# Nanobody designs against an actinomycete phosphopantetheine-binding protein

Target, a phosphopantetheine-binding protein from Actinomycetes: MTESIAIDFDTVYTLVRNVLVDLGVDGDEFHADAKFDDLDVDSLDIADLMTAIKKEYGIEIPRNELAGVTVRGFVDRVLGSAA

Starting nanobody, numbered sequentially rather than by an antibody scheme: QVQLQESGGGLVQAGSSLRLACAATGSISKFKHLGWYRQAPGKQRGMVAIISKFGVIVYADSVKGRFTISRDNAKNTVYLQMNSLKPEDTATYYCHANIREKIYGILVSLNYWGQGTQVTVSS

Every structure and binding outcome here is a computational prediction, not a measurement.

## 1. F54Y and K102R

Together, F54Y in CDR2 and K102R in CDR3 are predicted to stabilize the complex greatly. The starting nanobody has no reliable placement on the target, whereas this design settles into one. Tyr54 lies against the target's helical residues Val19, Leu23, Asp48 and Ala52, and hydrogen-bonds to Asp22 and, through the backbone, to Asp48. Arg102 reaches a target loop, bonding to the Gly24 backbone and resting on Asp26.

Tyrosine plausibly suits this spot because its ring covers nonpolar side chains while its hydroxyl can engage a carboxylate. Neither replacement is tested alone, and both pass into the new incumbent.

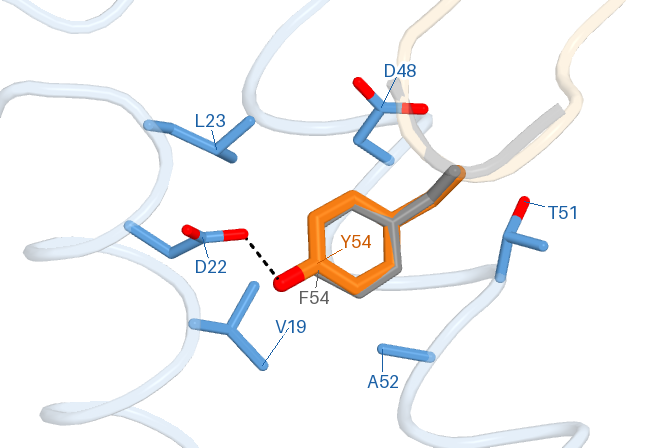
F54Y beside target Val19, Asp22, Leu23, Asp48 and Ala52, with the old side chain gray, the new one orange and target residues blue. Dashes in these pictures mark polar contacts in a single prediction; the text counts only contacts that most of the models share.

## 2. K32E and K53Q

When K32E and K53Q are introduced, the modelled complex is far weaker. In the incumbent, Lys32 of CDR1 forms a salt bridge with target Asp42 and touches Leu44, while Lys53 of CDR2 pairs with target Asp22, bonds to its backbone and touches Leu23. The new design has no dependable pose. Removing both positive charges and adding a negative one probably works against this acidic surface. The incumbent stays.

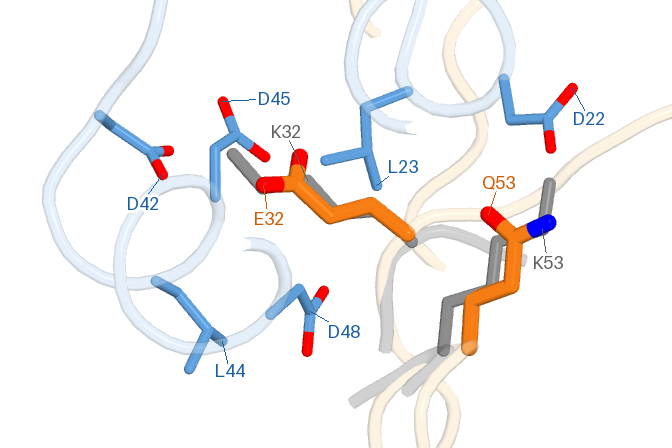
K32E and K53Q with target Asp22, Leu23, Asp42 and Leu44.

## 3. H33Y and I99L

In the predictions, H33Y with I99L appears to boost binding. Tyr33 in CDR1 meets target Leu44, as histidine did, and its larger ring may cover the leucine better. Position 99 in CDR3 makes no lasting contact with either side chain. Elsewhere, the binder's Lys32 adds a salt bridge to target Asp45, and its Arg100 loses a hydrogen bond to the target's Leu23 backbone. The gain cannot be assigned to one replacement, and both are carried forward.

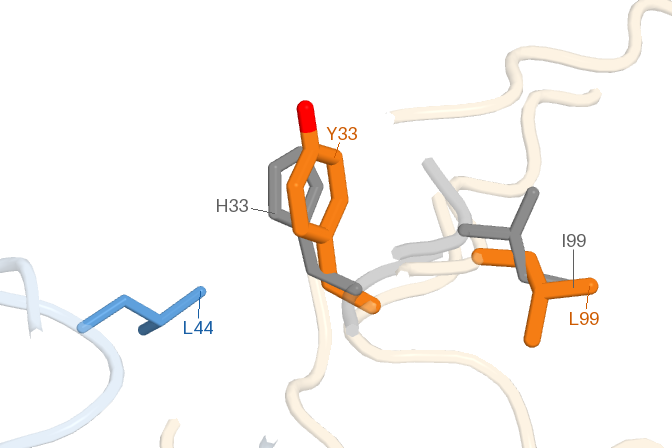
H33Y and I99L with target Leu44.

## 4. K32R, Y54L and L107M

For predicted binding, the combination of K32R, Y54L and L107M is very harmful. Arg32 preserves the salt bridges to target Asp42 and Asp45, and Met107 in CDR3 adds Asp26 to its Gly24 contact. Leu54, however, gives up target Val19, Leu23 and the hydrogen bond to Asp22. The binder's Val56 and Arg102 also lose contacts, which new ones from Lys53 and Arg100 do not appear to offset. Leucine's shorter reach and lack of a hydroxyl are a likely cause, and the incumbent is retained.

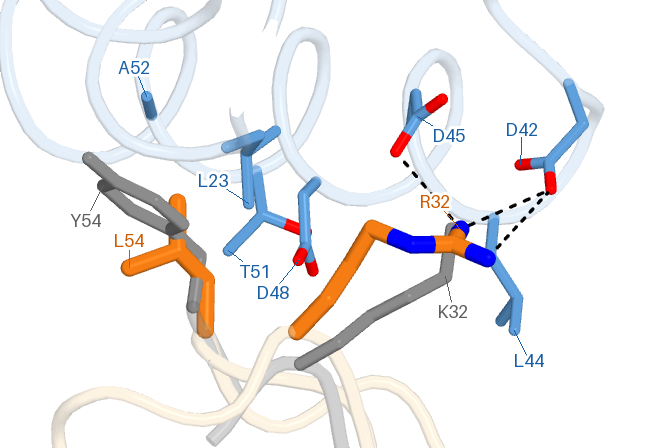
Y54L and K32R with target Leu23, Asp42, Asp45, Asp48 and Ala52.

## 5. Y54N and L107Y

With Y54N and L107Y, the predicted interface is much worse than the incumbent's. No trustworthy pose emerges. Asparagine can form hydrogen bonds but is probably too small and polar to replace a ring against target Val19, Leu23 and Ala52. The bulkier Tyr107 may also fit poorly where leucine met target Gly24. Neither replacement is kept.

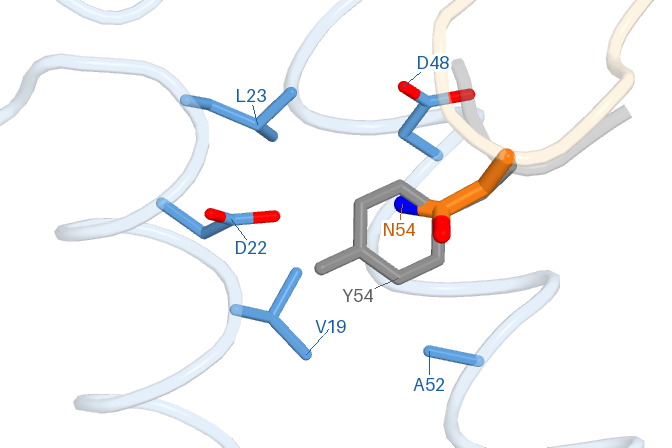
Y54N with target Val19, Asp22, Leu23, Asp48 and Ala52.

## 6. L34I, R100K and E101V

The set L34I, R100K and E101V stabilizes the modelled complex. The contacts do not explain why: position 34 in CDR1 and position 101 in CDR3 have no persistent target contact before or after, and Lys100 loses the salt bridges that arginine made with target Asp42 and Asp45. Removing Glu101 might ease repulsion from the acidic target, or the replacements might adjust the loops' shape. This design becomes the incumbent, and its Tyr54 also touches target Thr51.

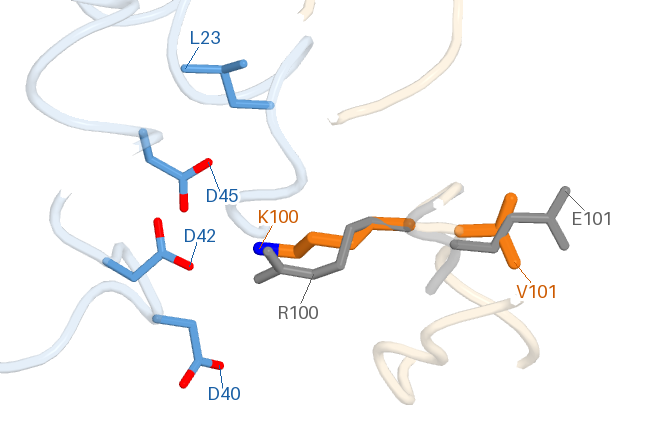
R100K and E101V with target Leu23, Asp40, Asp42 and Asp45.

## 7. Y54H, K100N and R102K

Once Y54H, K100N and R102K are introduced, the complex is expected to be far weaker. The nanobody no longer docks in a credible position. Histidine offers a smaller, more polar ring than Tyr54, and lysine lacks the guanidinium group that may help Arg102 hold the target's Gly24 backbone. Asn100 removes a positive charge, although Lys100 had no stable partner. Any of these could contribute, and the incumbent stands.

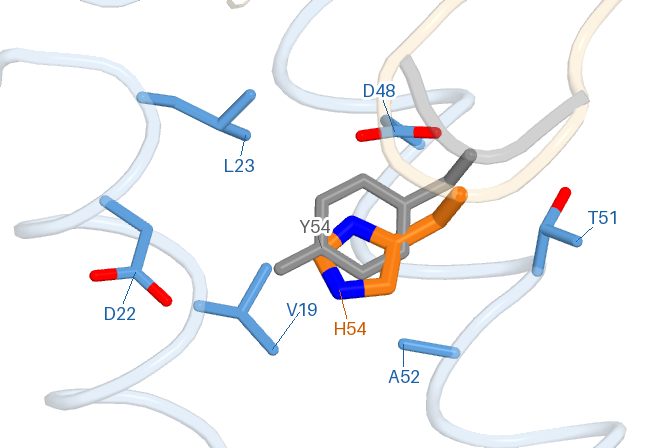
Y54H with target Val19, Asp22, Leu23, Asp48, Thr51 and Ala52.

## 8. K100R and V108R

By computation, K100R with V108R appears to be about neutral for binding. Arg100 recovers the salt bridges to target Asp42 and Asp45, while position 108 in CDR3 remains without a regular contact. The binder's Lys32 already pairs with these aspartates in the incumbent, so another cation may add little. Extra positive charge is apparently not enough by itself, and the incumbent is unchanged.

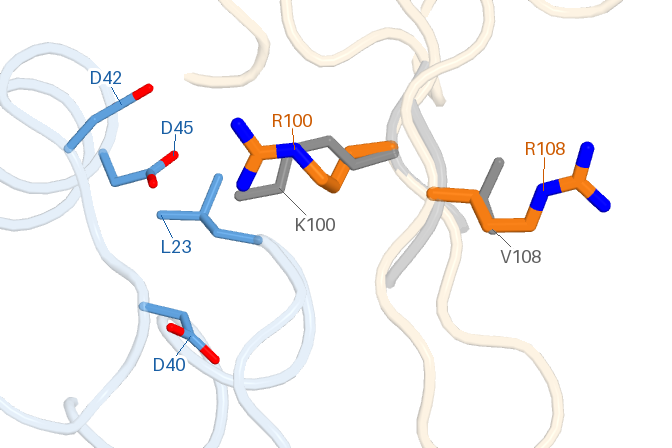
K100R and V108R with target Leu23, Asp40, Asp42 and Asp45.

## 9. K32N and V56N

For binding to the target, K32N with V56N is predicted to be harmful. Asn32 trades the salt bridges to target Asp42 and Asp45, and contact with Leu44, for a hydrogen bond to the Leu23 backbone. In CDR2, Val56 rested against target Leu44, Ala47 and Asp48. Asn56 leaves Leu44 and hydrogen-bonds to Asp48, Thr51 and the Ala47 backbone.

Although the binder's Lys100 picks up Asp42, the new polar contacts seem not to repay the lost charge pairing and nonpolar cover. The design is set aside.

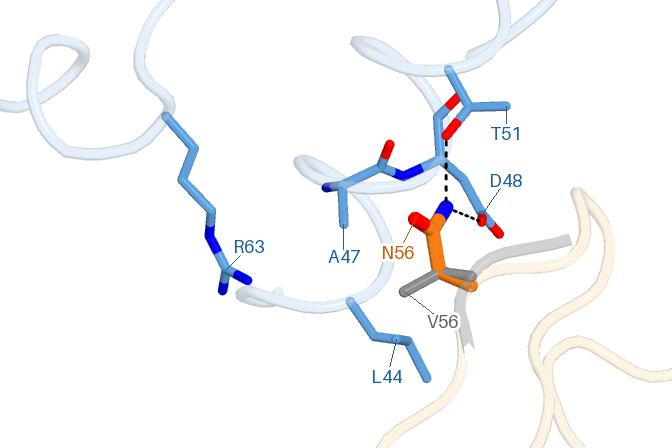
V56N with target Leu44, Ala47, Asp48 and Thr51.

## 10. K53R and Y54L

The interface modelled for K53R with Y54L is far poorer than the incumbent's. Arg53 retains lysine's interactions with target Asp22 and Leu23. Leu54 holds only Asp48, losing Val19, Leu23, Thr51, Ala52 and the Asp22 hydrogen bond, and the binder's Leu107 slips off target Gly24. As in design 4, the loss of tyrosine is the likelier cause, though it is not isolated. The incumbent remains.

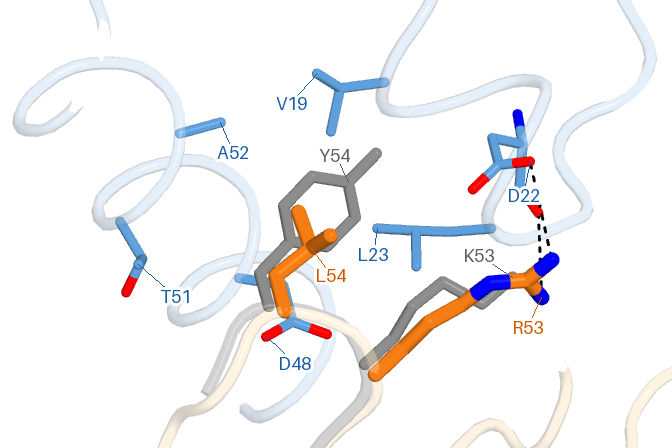
Y54L and K53R with target Val19, Asp22, Leu23, Asp48, Thr51 and Ala52.

## 11. G55P and V56S

G55P and V56S together destabilize the predicted complex. Pro55 in CDR2, like glycine, only grazes the target. Ser56 gains hydrogen bonds to target Ala47, Asp48 and Thr51 but loses Leu44, and the backbone bond to Asp48 shifts from the binder's Tyr54 to Lys53. Proline may strain the loop, and, as in design 9, a polar residue at 56 may be a poor exchange for valine's nonpolar contact. Neither is carried forward.

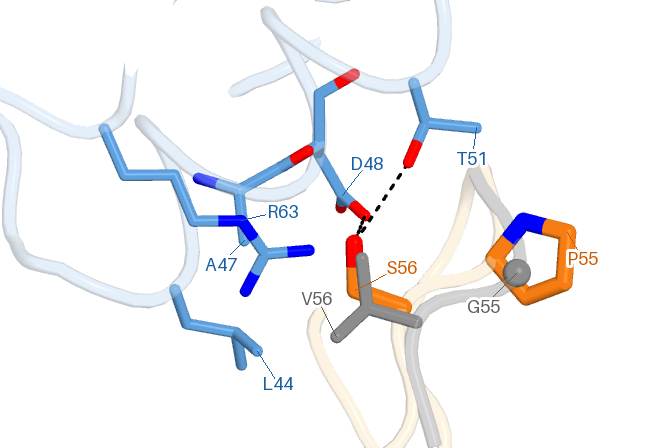
V56S and G55P with target Leu44, Ala47, Asp48 and Thr51.

## 12. Y33L, K53E and L107T

With Y33L, K53E and L107T in place, the computed complex is much weaker. Leu33 still touches target Leu44, Thr107 hydrogen-bonds to the target's Gly24 backbone, and the binder's Arg102 gains a salt bridge with Asp26. Glu53, though, puts a negative charge beside target Asp22, where lysine supplied a salt bridge and a hydrogen bond. Turning attraction into repulsion is the most plausible explanation. The incumbent holds.

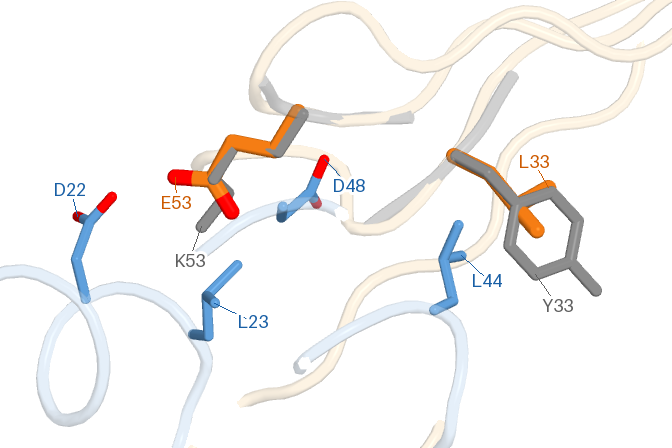
K53E and Y33L with target Asp22, Leu23, Leu44 and Asp48.

## 13. Y54W and K100R

In the models, Y54W with K100R appears to compromise binding. Trp54 keeps target Asp48, Thr51 and Ala52 and reaches the target's Lys55, but lets go of Val19, Asp22 and Leu23. Arg100 bonds to the target's Leu23 backbone and pairs with Asp45. Since K100R was part of the neutral design 8, suspicion falls on tryptophan, whose larger ring seems unable to bridge the helices as tyrosine does. The design is not adopted.

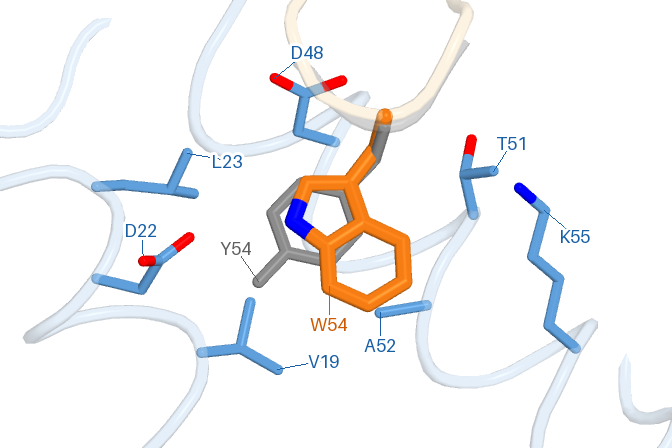
Y54W with target Val19, Asp22, Leu23, Asp48, Thr51, Ala52 and Lys55.

## 14. S52G and V108R

For expected binding, S52G with V108R is detrimental. Ser52 in CDR2 touches target Leu44 and hydrogen-bonds to Asp48, whereas glycine merely brushes Asp48. The binder's Lys32 also loses Leu44, although its Ile50 now reaches that residue and its Lys53 gains contacts with Asp22 and Asp48. Arg108 again has no steady partner, so the missing serine hydroxyl, or a more flexible loop, probably accounts for the decline. The incumbent is kept.

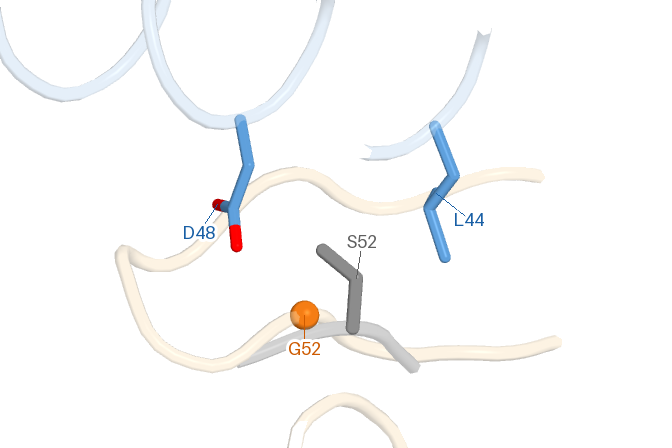
S52G with target Leu44 and Asp48.

## 15. Y33F and Y54M

Y33F with Y54M gives a predicted interface worse than the incumbent's. Phe33 maintains the contact with target Leu44. Met54 keeps Asp48, Thr51 and Ala52 but, like leucine and tryptophan, misses Val19, Leu23 and the Asp22 hydrogen bond. That recurring loss suggests that nonpolar bulk alone is insufficient at 54. Both tyrosines stay.

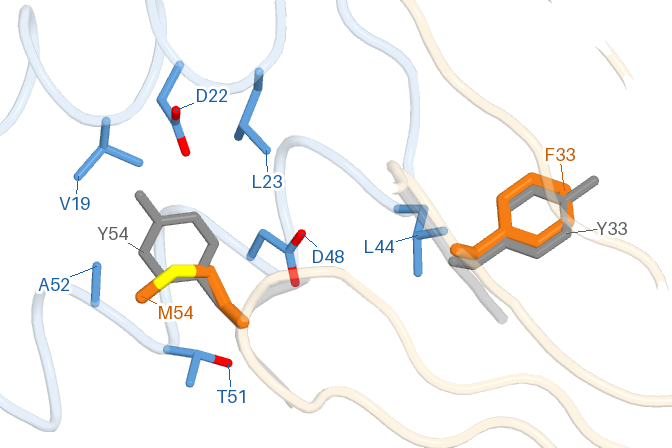
Y54M and Y33F with target Val19, Asp22, Leu23, Leu44 and Asp48.

## 16. K32I and S52D

K32I and S52D are predicted to destabilize the complex severely. No convincing pose remains. Isoleucine cannot make Lys32's salt bridges to target Asp42 and Asp45, and Asp52 would place a carboxylate where serine bonded to target Asp48. Lost attraction and added repulsion probably combine, and the incumbent is left in place.

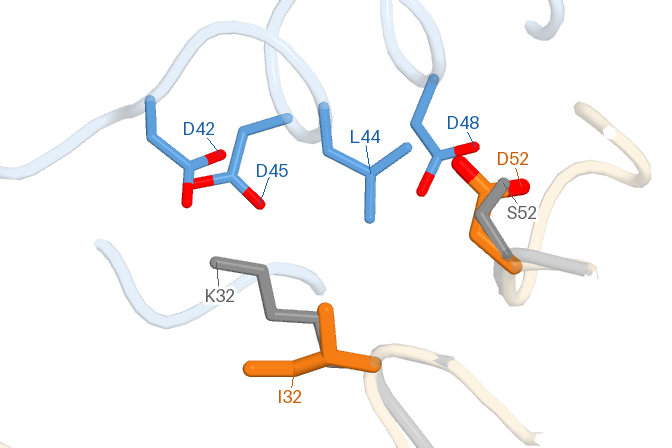
K32I and S52D, laid onto the earlier design's pose, with target Asp42, Leu44, Asp45 and Asp48.

## What the predictions favor

The best overall is design 6, which carries H33Y, L34I, F54Y, I99L, R100K, E101V and K102R. It has a confidently modelled interface and is predicted to bind far better than the start.

Final sequence: QVQLQESGGGLVQAGSSLRLACAATGSISKFKYIGWYRQAPGKQRGMVAIISKYGVIVYADSVKGRFTISRDNAKNTVYLQMNSLKPEDTATYYCHANLKVRIYGILVSLNYWGQGTQVTVSS

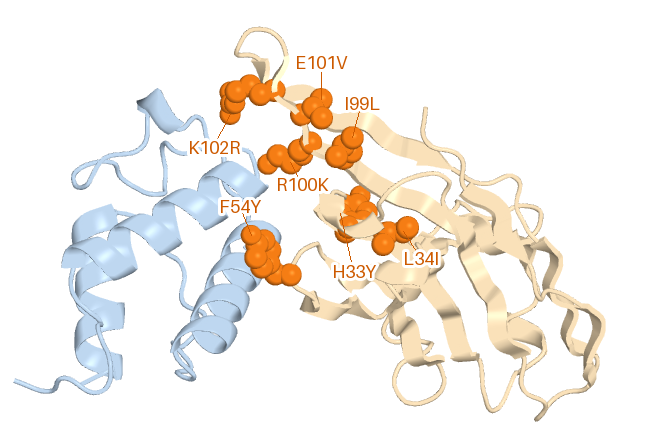
The whole final complex, with the target pale blue, the binder pale orange and side chains that differ from the start as orange spheres.

The predictions favor a binder that covers the target's nonpolar helical residues and pairs with the surrounding aspartates, although every design changes several positions, so individual preferences are inferred. CDR2 carries much of the interface. It wants tyrosine at 54 to span target Val19, Leu23 and Ala52 while bonding to Asp22, a positive side chain at 53 for Asp22, a small hydrogen-bond donor at 52 for Asp48, and a nonpolar residue at 56 for Leu44. In CDR1, Lys32 serves target Asp42 and Asp45, and Tyr33 covers Leu44. In CDR3, Arg102 and Leu107 hold the target loop around Gly24.

The models argue against acidic residues at binder positions 32, 52 and 53, losing the charge at 32 or 53, and trading Val56 for a polar residue. Every design that replaces Tyr54 fares worse, and arginines added together at 100 and 108 bring no predicted benefit.